Interviewer: The target is a DUF4296 domain-containing protein from Fusobacterium, possibly just one domain of it: MKKISLIFILIFSISFSYHECKGTLKEDMEYLTLNLEVAQFFKREGINDCNIKYLKKSMESYKISQDILDHIENWHKNQLLINESYSELSLIQDNINESIENIENILNRFKKIDI

The starting antibody Fv, numbered sequentially along each chain, is: VH: DVQLQESGPSLVKPSQTLSLTCSVTGDSITTLTWSWIRKFPGNRLEYMGYVRLKISSFYNPSLKSRISITRDTSKNQYYLDLNSVTTEDTATYYCANFFMSYWGQGTLVTVSA VL: DIVLTQSPATLSVTPGNSVSLSCRASQSVGGFLHWYQQKSHESPRLLIKFADALSSGIPSRFSGSGSGTDFTLSINSVETEDFGMYFCQQSYTALFTFGGGTKLEIK

Backbone model:
């Protein structure tokens, strides 16, 4: 049984390893949800405390979330269609896109201040 | 500015269904995952599960056949239904976002004859 | 299920002194260990996320450390407002679990 090792590999976001490790739709959605919550936490705290390290960590977690979302859409197409789940994934995609853009804008402001 | 508030009965008889509502303000429930947690007498906390938009909810295996978590996006509310309750289900019930950074005030539900 | 064991169950302290609260996991949870405070008749309040990340609005006298199985919440110079219950919680697995809690009370 290597469930913890598989989760550990997925957490480190080795893209090649993730594409070769398949979970159920439920398991992949749970993994996506955990990464989104990491991203949202560090975004909130990074903004509140003007913490660049937290904002960069949030950005990394959103990019991992994007990779997981792409995996879900590629490997679980039939279940997504049957469950009519594309609307939920579309909302998640919008949240990821908006958050990455917001963080990029904030990080660019910090670069200007460092002048 | 997210706020959550539980509502429902404070007294439920054994074998009945416990039904609670969480009303969310300051954010839409369509964008994130929303949770139920309970606290037993003696300060033991138990994560009950969560609901997402159209993909299946997660339920604590210890509750699996008795629990249902659903939502109504038009009312910005989500719900807990716990079937076939016993006195061991007496607890304070909380709604919270998935990562539990926002909590409702909690509602005590007593199960007694 | 991952069992989280908190010790001590009760910790009596005089305000101004420092304390440490322990949380031990039955298996590694990496850094996915979080701390909550709950005062009487209040809802839990998030103190620390991911072992050591202080939540916004939480006083800097609170700090967290640890990874894997052994975690510590430290309160430097306890204030009267700090008395209450403290819980650890893991999110490493899909089924989140909580520790049994530590009651911090005035000596």
């Amino acid at each position: 049984m290597k469930k913890i090792s598989l989760i550990f590999i997925l957490i480190f976001s080795i893209s090649f390893s993730y594409h070769e490790c398949k979970g159920t739709l439920k398991e992949d959605m749970e993994y996506l949800t955990l990464n989104l919550e990491v991203a949202q936490f560090f975004k909130r705290e990074g903004i509140n405390d003007c913490n660049i390290k937290y904002l960069k960590k949030s950005m990394e977690s959103y990019k991992i979330s994007q990779d997981i979302l792409d995996h879900i859409e590629n490997w679980h197409k039939n279940q997504l269609l049957i469950n009519e789940s594309y609307s939920e994934l579309s909302l998640i995609q919008d949240n990821i896109n908006e958050s990455i853009e917001n963080i990029e804008n904030i990080l660019n402001r910090f670069k200007k201040i460092d002048i | 500015d997210v706020q959550l508030q539980e509502s429902g009965p404070s007294l439920v008889k054994p074998s009945q269904t416990l039904s609670l509502t969480c009303s969310v303000t300051g954010d839409s429930i369509t964008t994130l995952t929303w949770s139920w947690i309970r606290k037993f007498p003696g300060n033991r906390l138990e994560y009950m599960g969560y609901v997402r938009l159209k993909i299946s909810s997660f339920y604590n295996p210890s509750l699996k056949s008795r629990i249902s978590i659903t939502r109504d996006t038009s009312k910005n509310q989500y719900y807990l239904d716990l079937n076939s309750v016993t006195t061991e289900d007496t607890a304070t019930y909380y709604c919270a976002n998935f990562f539990m950074s926002y909590w409702g005030q909690g509602t005590l539900v007593t199960v007694s004859a | 299920d991952i069992v989280l064991t908190q010790s001590p169950a009760t910790l009596s302290v005089t305000p101004g002194n420092s304390v440490s609260l322990s949380c031990r996991a039955s298996q590694s949870v990496g850094g996915f260990l979080h701390w909550y405070q709950q005062k009487s008749h209040e809802s839990p309040r998030l103190l620390i996320k991911f072992a050591d990340a202080l939540s916004s609005g939480i006083p800097s006298r609170f700090s967290g450390s640890g990874s894997g199985t052994d975690f510590t919440l430290s309160i430097n110079s306890v204030e009267t407002e700090d008395f209450g219950m403290y819980f650890c919680q893991q999110s490493y697995t899909a089924l989140f679990t909580f520790g049994g809690g530590t009651k911090l009370e005035i000596k």

All structures and outcomes here come from computation rather than experiment.

Would the light-chain A53->I/S55->A mutant, altered in CDR-L2, be predicted to bind less well than the starting design?

Designer: The starting design has no reliable pose, so neither residue has a known partner. Yes, it is predicted to bind less well. The mutant also lacks a reliable pose, leaving no contacts to explain the drop.

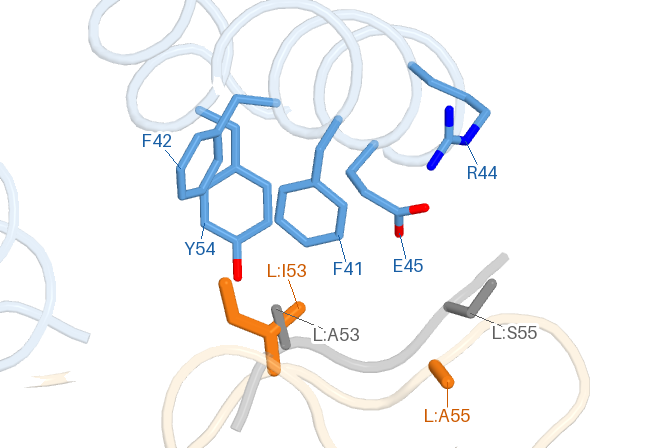
Light-chain A53->I/S55->A is shown with target F41, F42 and Y54, with old side chains gray, new ones orange and target residues blue. The close-ups each come from a single predicted structure, whose polar contacts are dashed; some don't hold up in repeat predictions, and the text doesn't count them.

Interviewer: Does heavy-chain F99->R with light-chain Q27->I reduce predicted affinity?

Designer: These CDR-H3 and CDR-L1 residues have no established contacts either. Yes, predicted affinity decreases. No dependable pose emerges to show why, and the starting design stays the parent.

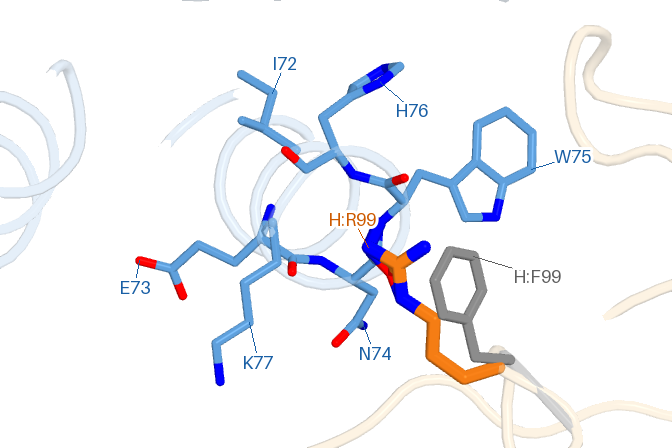
Heavy-chain F99->R is shown with target I72 through K77, the old binder overlaid on the new pose.

Interviewer: How is modelled binding affected by heavy-chain L32->H?

Designer: This CDR-H1 leucine has no defined partner. The predicted effect is positive. A pose emerges in which the histidine hydrogen-bonds to target Q40. Leucine's side chain cannot form that bond, which may help fix the orientation. This mutant becomes the parent.

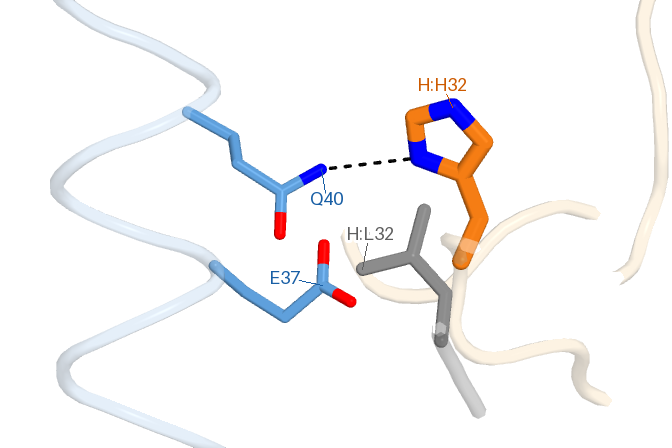
Heavy-chain L32->H is shown with target E37 and Q40.

Interviewer: If the parent carried light-chain F50->I, would its predicted binding get stronger?

Designer: That CDR-L2 ring rests against target F8 and F41. No, predicted binding weakens sharply, and the pose becomes uncertain. Isoleucine is hydrophobic too, but probably cannot reproduce the broad aromatic contact in this orientation.

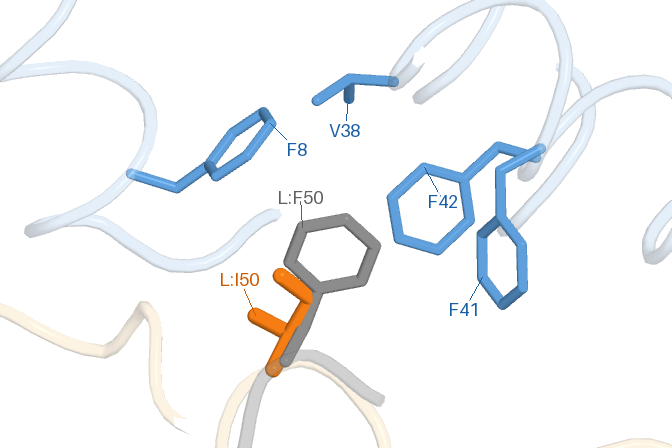
Light-chain F50->I is overlaid on the earlier pose, with target F8, V38, F41 and F42.

Interviewer: Would you expect heavy-chain T31->I with light-chain S91->R to help engagement?

Designer: The CDR-H1 threonine grazes target Q40, and the CDR-L3 serine grazes target L34. No, the pair should hinder engagement badly. No reliable pose remains. A large charged arginine may suit the leucine's surroundings poorly, but either replacement could be responsible.

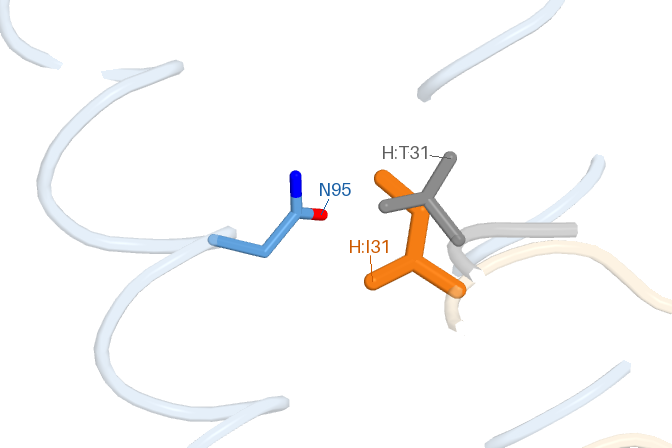
Heavy-chain T31->I is shown with target N95.

Interviewer: True or false: light-chain F50->I/S91->L would boost predicted affinity.

Designer: In the parent, the phenylalanine meets target F8 and F41, while the serine just reaches target L34. False; predicted affinity stays about level. The pose shifts, and neither new residue holds a steady contact. Heavy-chain S56 gains packing against target M29, while heavy-chain I55, F98 and F99 lose theirs against target E88, T33 and L34, respectively. The leucine apparently offsets the ring's loss by allowing another orientation. The parent stays.

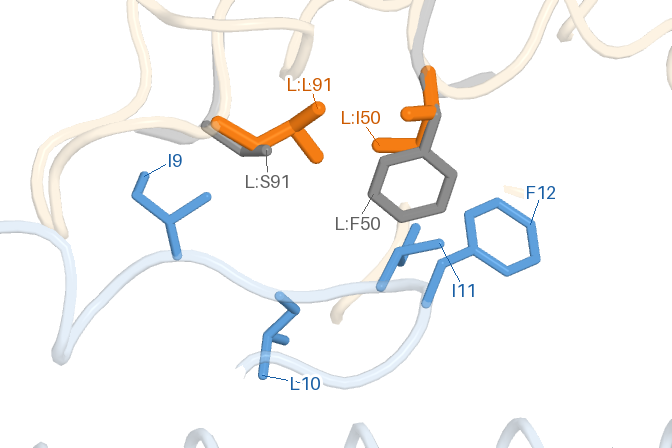
Light-chain F50->I/S91->L is shown with target I9 through F12, the old binder overlaid on the new pose.

Interviewer: Would the heavy-chain S56->D mutant be expected to bind less well than the parent?

Designer: This CDR-H2 serine hydrogen-bonds to target E88. Yes, it should bind less well, and its placement is no longer trustworthy. Aspartate likely trades a hydrogen-bond donor for a negative charge that the glutamate repels.

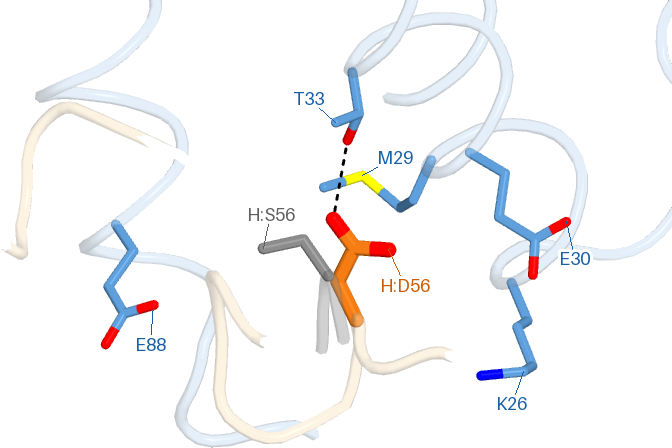
Heavy-chain S56->D is shown with target K26, M29, E30, T33 and E88.

Interviewer: Does heavy-chain I55->V/F98->N reduce predicted affinity?

Designer: The CDR-H2 isoleucine lies against target M29, S85 and E88, and the CDR-H3 phenylalanine covers target T33, L34 and E37. Yes, predicted affinity falls steeply, with no credible pose. Both replacements remove nonpolar surface, which plausibly loosens the packing, though their shares cannot be separated.

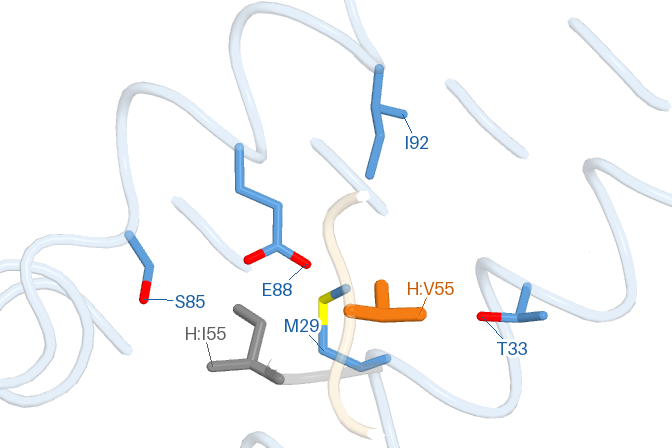
Heavy-chain I55->V is overlaid on the earlier pose, with target M29, T33, S85, E88 and I92.

Interviewer: How is modelled binding affected by heavy-chain T33->R/F98->K?

Designer: The CDR-H1 threonine touches target T33 and E37, hydrogen-bonding to E37 through both backbone and side chain. The phenylalanine covers target T33, L34 and E37. The predicted effect is strongly negative, and the pose is lost. Positive charges might seem attractive beside a glutamate, but these long side chains may disrupt a closely fitted patch.

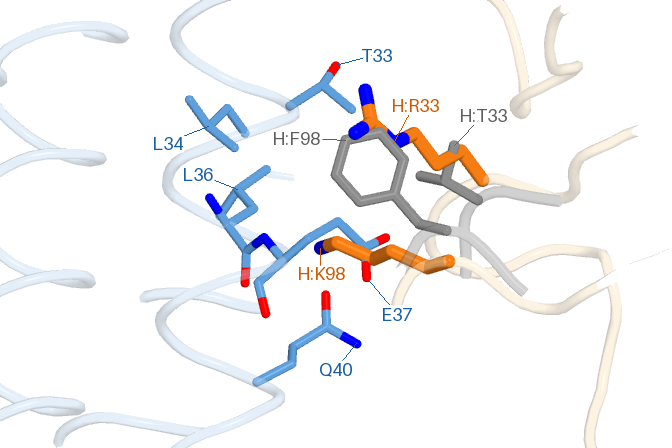
Heavy-chain T33->R/F98->K is overlaid on the earlier pose, with target T33, L34, L36, E37 and Q40.

Interviewer: If the parent carried heavy-chain F99->Y, would its predicted binding get stronger?

Designer: This ring sits against target L34, E37 and V38. No, predicted binding becomes much weaker, without a settled pose. Only a hydroxyl is added, so the site probably lacks room for it or a suitable hydrogen-bond partner.

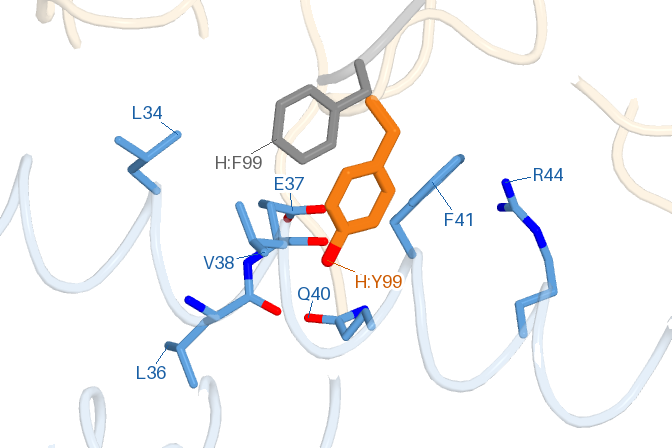
Heavy-chain F99->Y is overlaid on the earlier pose, with target residues including L34, E37, V38 and F41.

Interviewer: Would you expect heavy-chain Y50->S with light-chain S91->W to help engagement?

Designer: The CDR-H2 tyrosine leans on target T33, and the serine lightly contacts target L34. No, this should hinder engagement severely. The model finds no convincing pose. Losing the tyrosine could leave a gap, and tryptophan could crowd the interface; either might account for it.

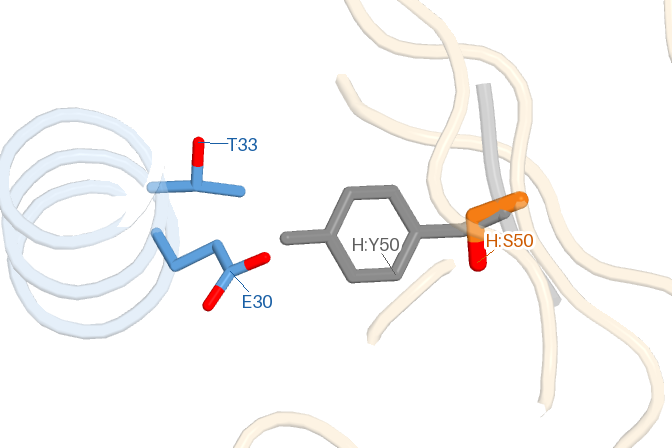
Heavy-chain Y50->S is overlaid on the earlier pose, with target E30 and T33.

Interviewer: True or false: light-chain Y92->R would boost predicted affinity.

Designer: This CDR-L3 tyrosine has no consistent target contact. False; predicted affinity stays about level. Arginine finds no lasting partner either, which likely explains why such different chemistry is tolerated. The parent is unchanged.

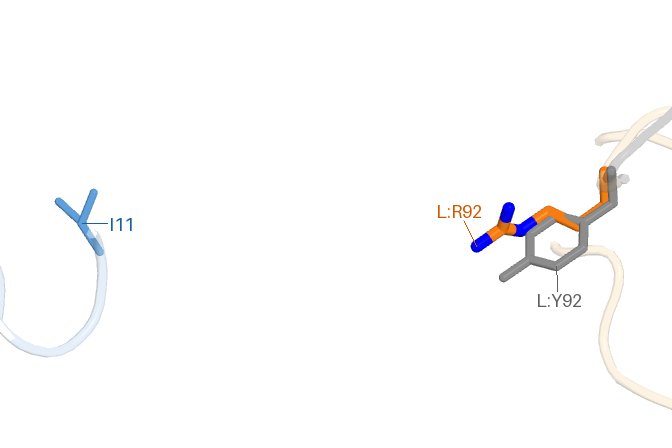
Light-chain Y92->R is shown with target I11.

Interviewer: Would the heavy-chain T33->A/R52->W mutant be predicted to bind less well than the parent?

Designer: The threonine touches target T33 and hydrogen-bonds to target E37, while the CDR-H2 arginine forms a salt bridge with that glutamate. No, it is predicted to bind better. Alanine keeps the backbone bond to E37, and tryptophan packs against target T33, L36 and I92. Heavy-chain H32 gains packing with target Q40 and heavy-chain S56 bonds to target T33, although heavy-chain I55 leaves target E88. Burying nonpolar surface may outweigh the lost polar contacts, perhaps with alanine making room. Both replacements enter the parent.

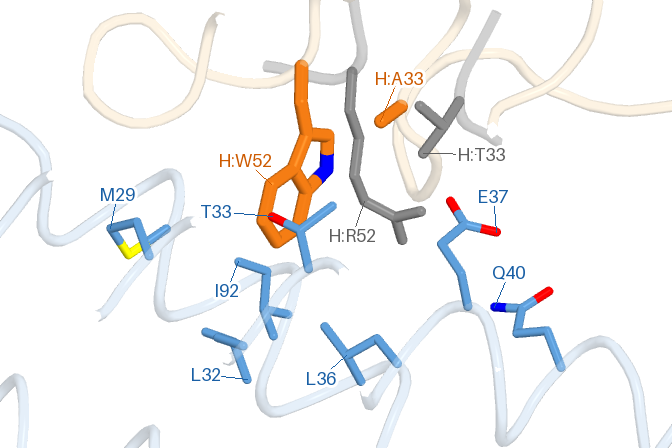
Heavy-chain T33->A/R52->W is shown with target residues including T33, L36, E37 and I92.

Interviewer: Does heavy-chain S57->L with light-chain F32->I reduce predicted affinity?

Designer: The CDR-H2 serine bonds through its backbone to target K26, and the CDR-L1 phenylalanine contacts target L34. No, predicted affinity seems steady. Leucine preserves the backbone bond, which needs no particular side chain. Isoleucine makes no stable contact, and light-chain A94 loses its packing with target E30. The contacts don't explain why those losses cost so little. Neither replacement is kept.

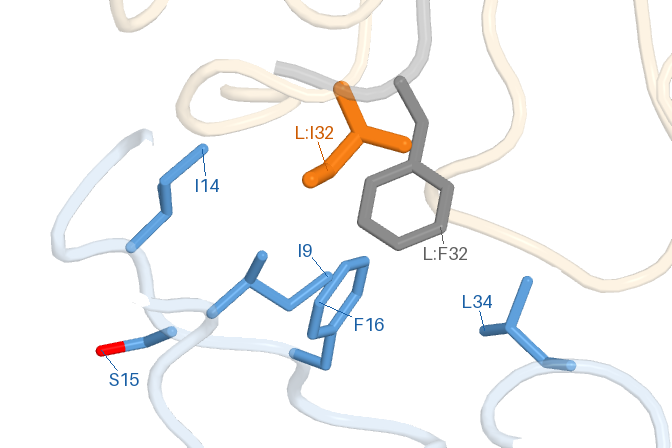
Light-chain F32->I is shown with target I9, I14, S15, F16 and L34.

Interviewer: How is modelled binding affected by heavy-chain F99->L with light-chain A53->I?

Designer: The phenylalanine lies against target L34, E37 and V38, while the alanine only brushes target Y54. The predicted effect is positive. Leucine now packs against target E37 and F41, and isoleucine reaches target F42 and Y54. Together they seem to fit the aromatic patch better. Light-chain A53->I also appeared in a mutant that fared worse, but with a different companion and no reliable pose. Both replacements carry forward.

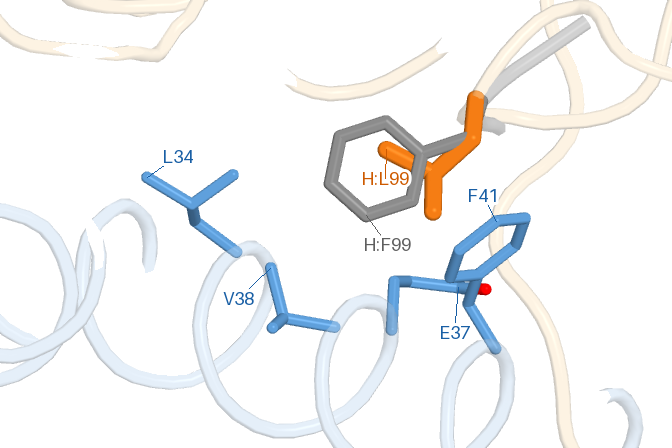
Heavy-chain F99->L is shown with target L34, E37, V38 and F41.

Interviewer: If the parent carried heavy-chain T31->N with light-chain A94->S, would its predicted binding get stronger?

Designer: The threonine skims target Q40, and the CDR-L3 alanine rests on target E30. Yes, predicted binding gets stronger. The asparagine's backbone hydrogen-bonds to Q40, while serine keeps the E30 packing and adds a hydrogen bond. Satisfying these polar groups with little added bulk probably helps, though neither replacement is tested alone. Both are kept.

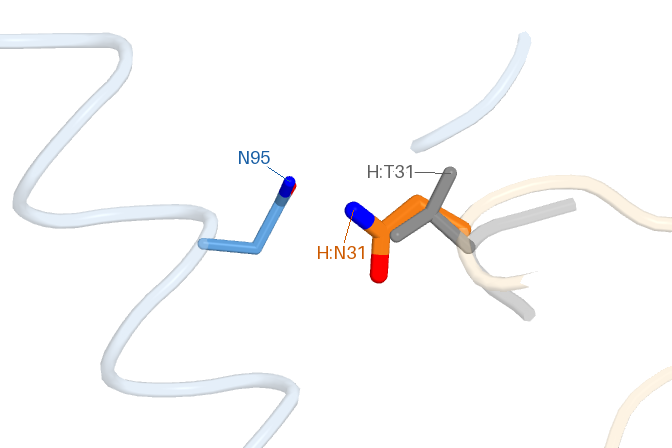
Heavy-chain T31->N is shown with target N95.

Interviewer: Which design is best overall?

Designer: That last mutant, which combines heavy-chain T31->N/L32->H/T33->A/R52->W/F99->L with light-chain A53->I/A94->S. It is predicted to bind far better than the starting design, with moderate confidence in the interface.

Its sequence is: VH: DVQLQESGPSLVKPSQTLSLTCSVTGDSITNHAWSWIRKFPGNRLEYMGYVWLKISSFYNPSLKSRISITRDTSKNQYYLDLNSVTTEDTATYYCANFLMSYWGQGTLVTVSA VL: DIVLTQSPATLSVTPGNSVSLSCRASQSVGGFLHWYQQKSHESPRLLIKFADILSSGIPSRFSGSGSGTDFTLSINSVETEDFGMYFCQQSYTSLFTFGGGTKLEIK

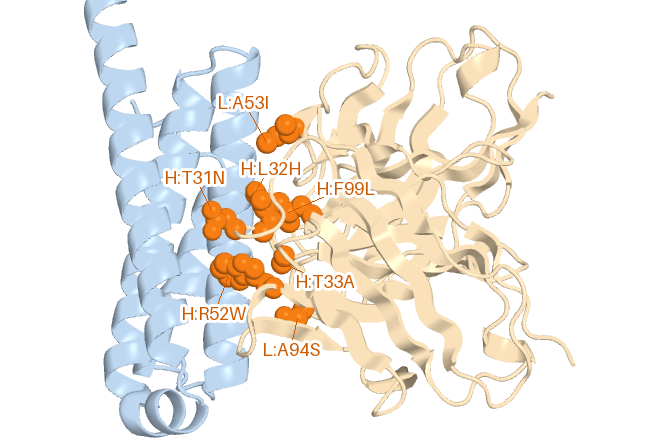
The final complex shows the target in pale blue and the binder in pale orange, with side chains that differ from the start as orange spheres.

Interviewer: What does this target want from a binder?

Designer: The predictions favor hydrophobic packing along the target helix spanning M29 to F42, supported by well-placed hydrogen bonds. Heavy-chain Y50, W52 and F98 supply aromatic rings around target T33, with the tryptophan extending to target L36 and I92. Nonpolar heavy-chain L53 and I55 reach the region around target S85 and E88. Light-chain F50 and I53, with heavy-chain L99, cover the aromatic patch of target F41, F42 and Y54.

For polar contacts, they favor heavy-chain H32 beside target E37 and Q40, backbone bonds from heavy-chain N31 and A33, and small hydroxyl side chains at heavy-chain 56 and light-chain 94, facing target T33 and E30. A salt bridge to target E37 appears dispensable.

They argue against aspartate at heavy-chain 56, tyrosine at heavy-chain 99 and isoleucine alone at light-chain 50. Less certainly, because the evidence comes from paired replacements, they disfavor long positive side chains at heavy-chain 33 and 98, small polar residues in place of heavy-chain Y50 or F98, and arginine or tryptophan at light-chain 91.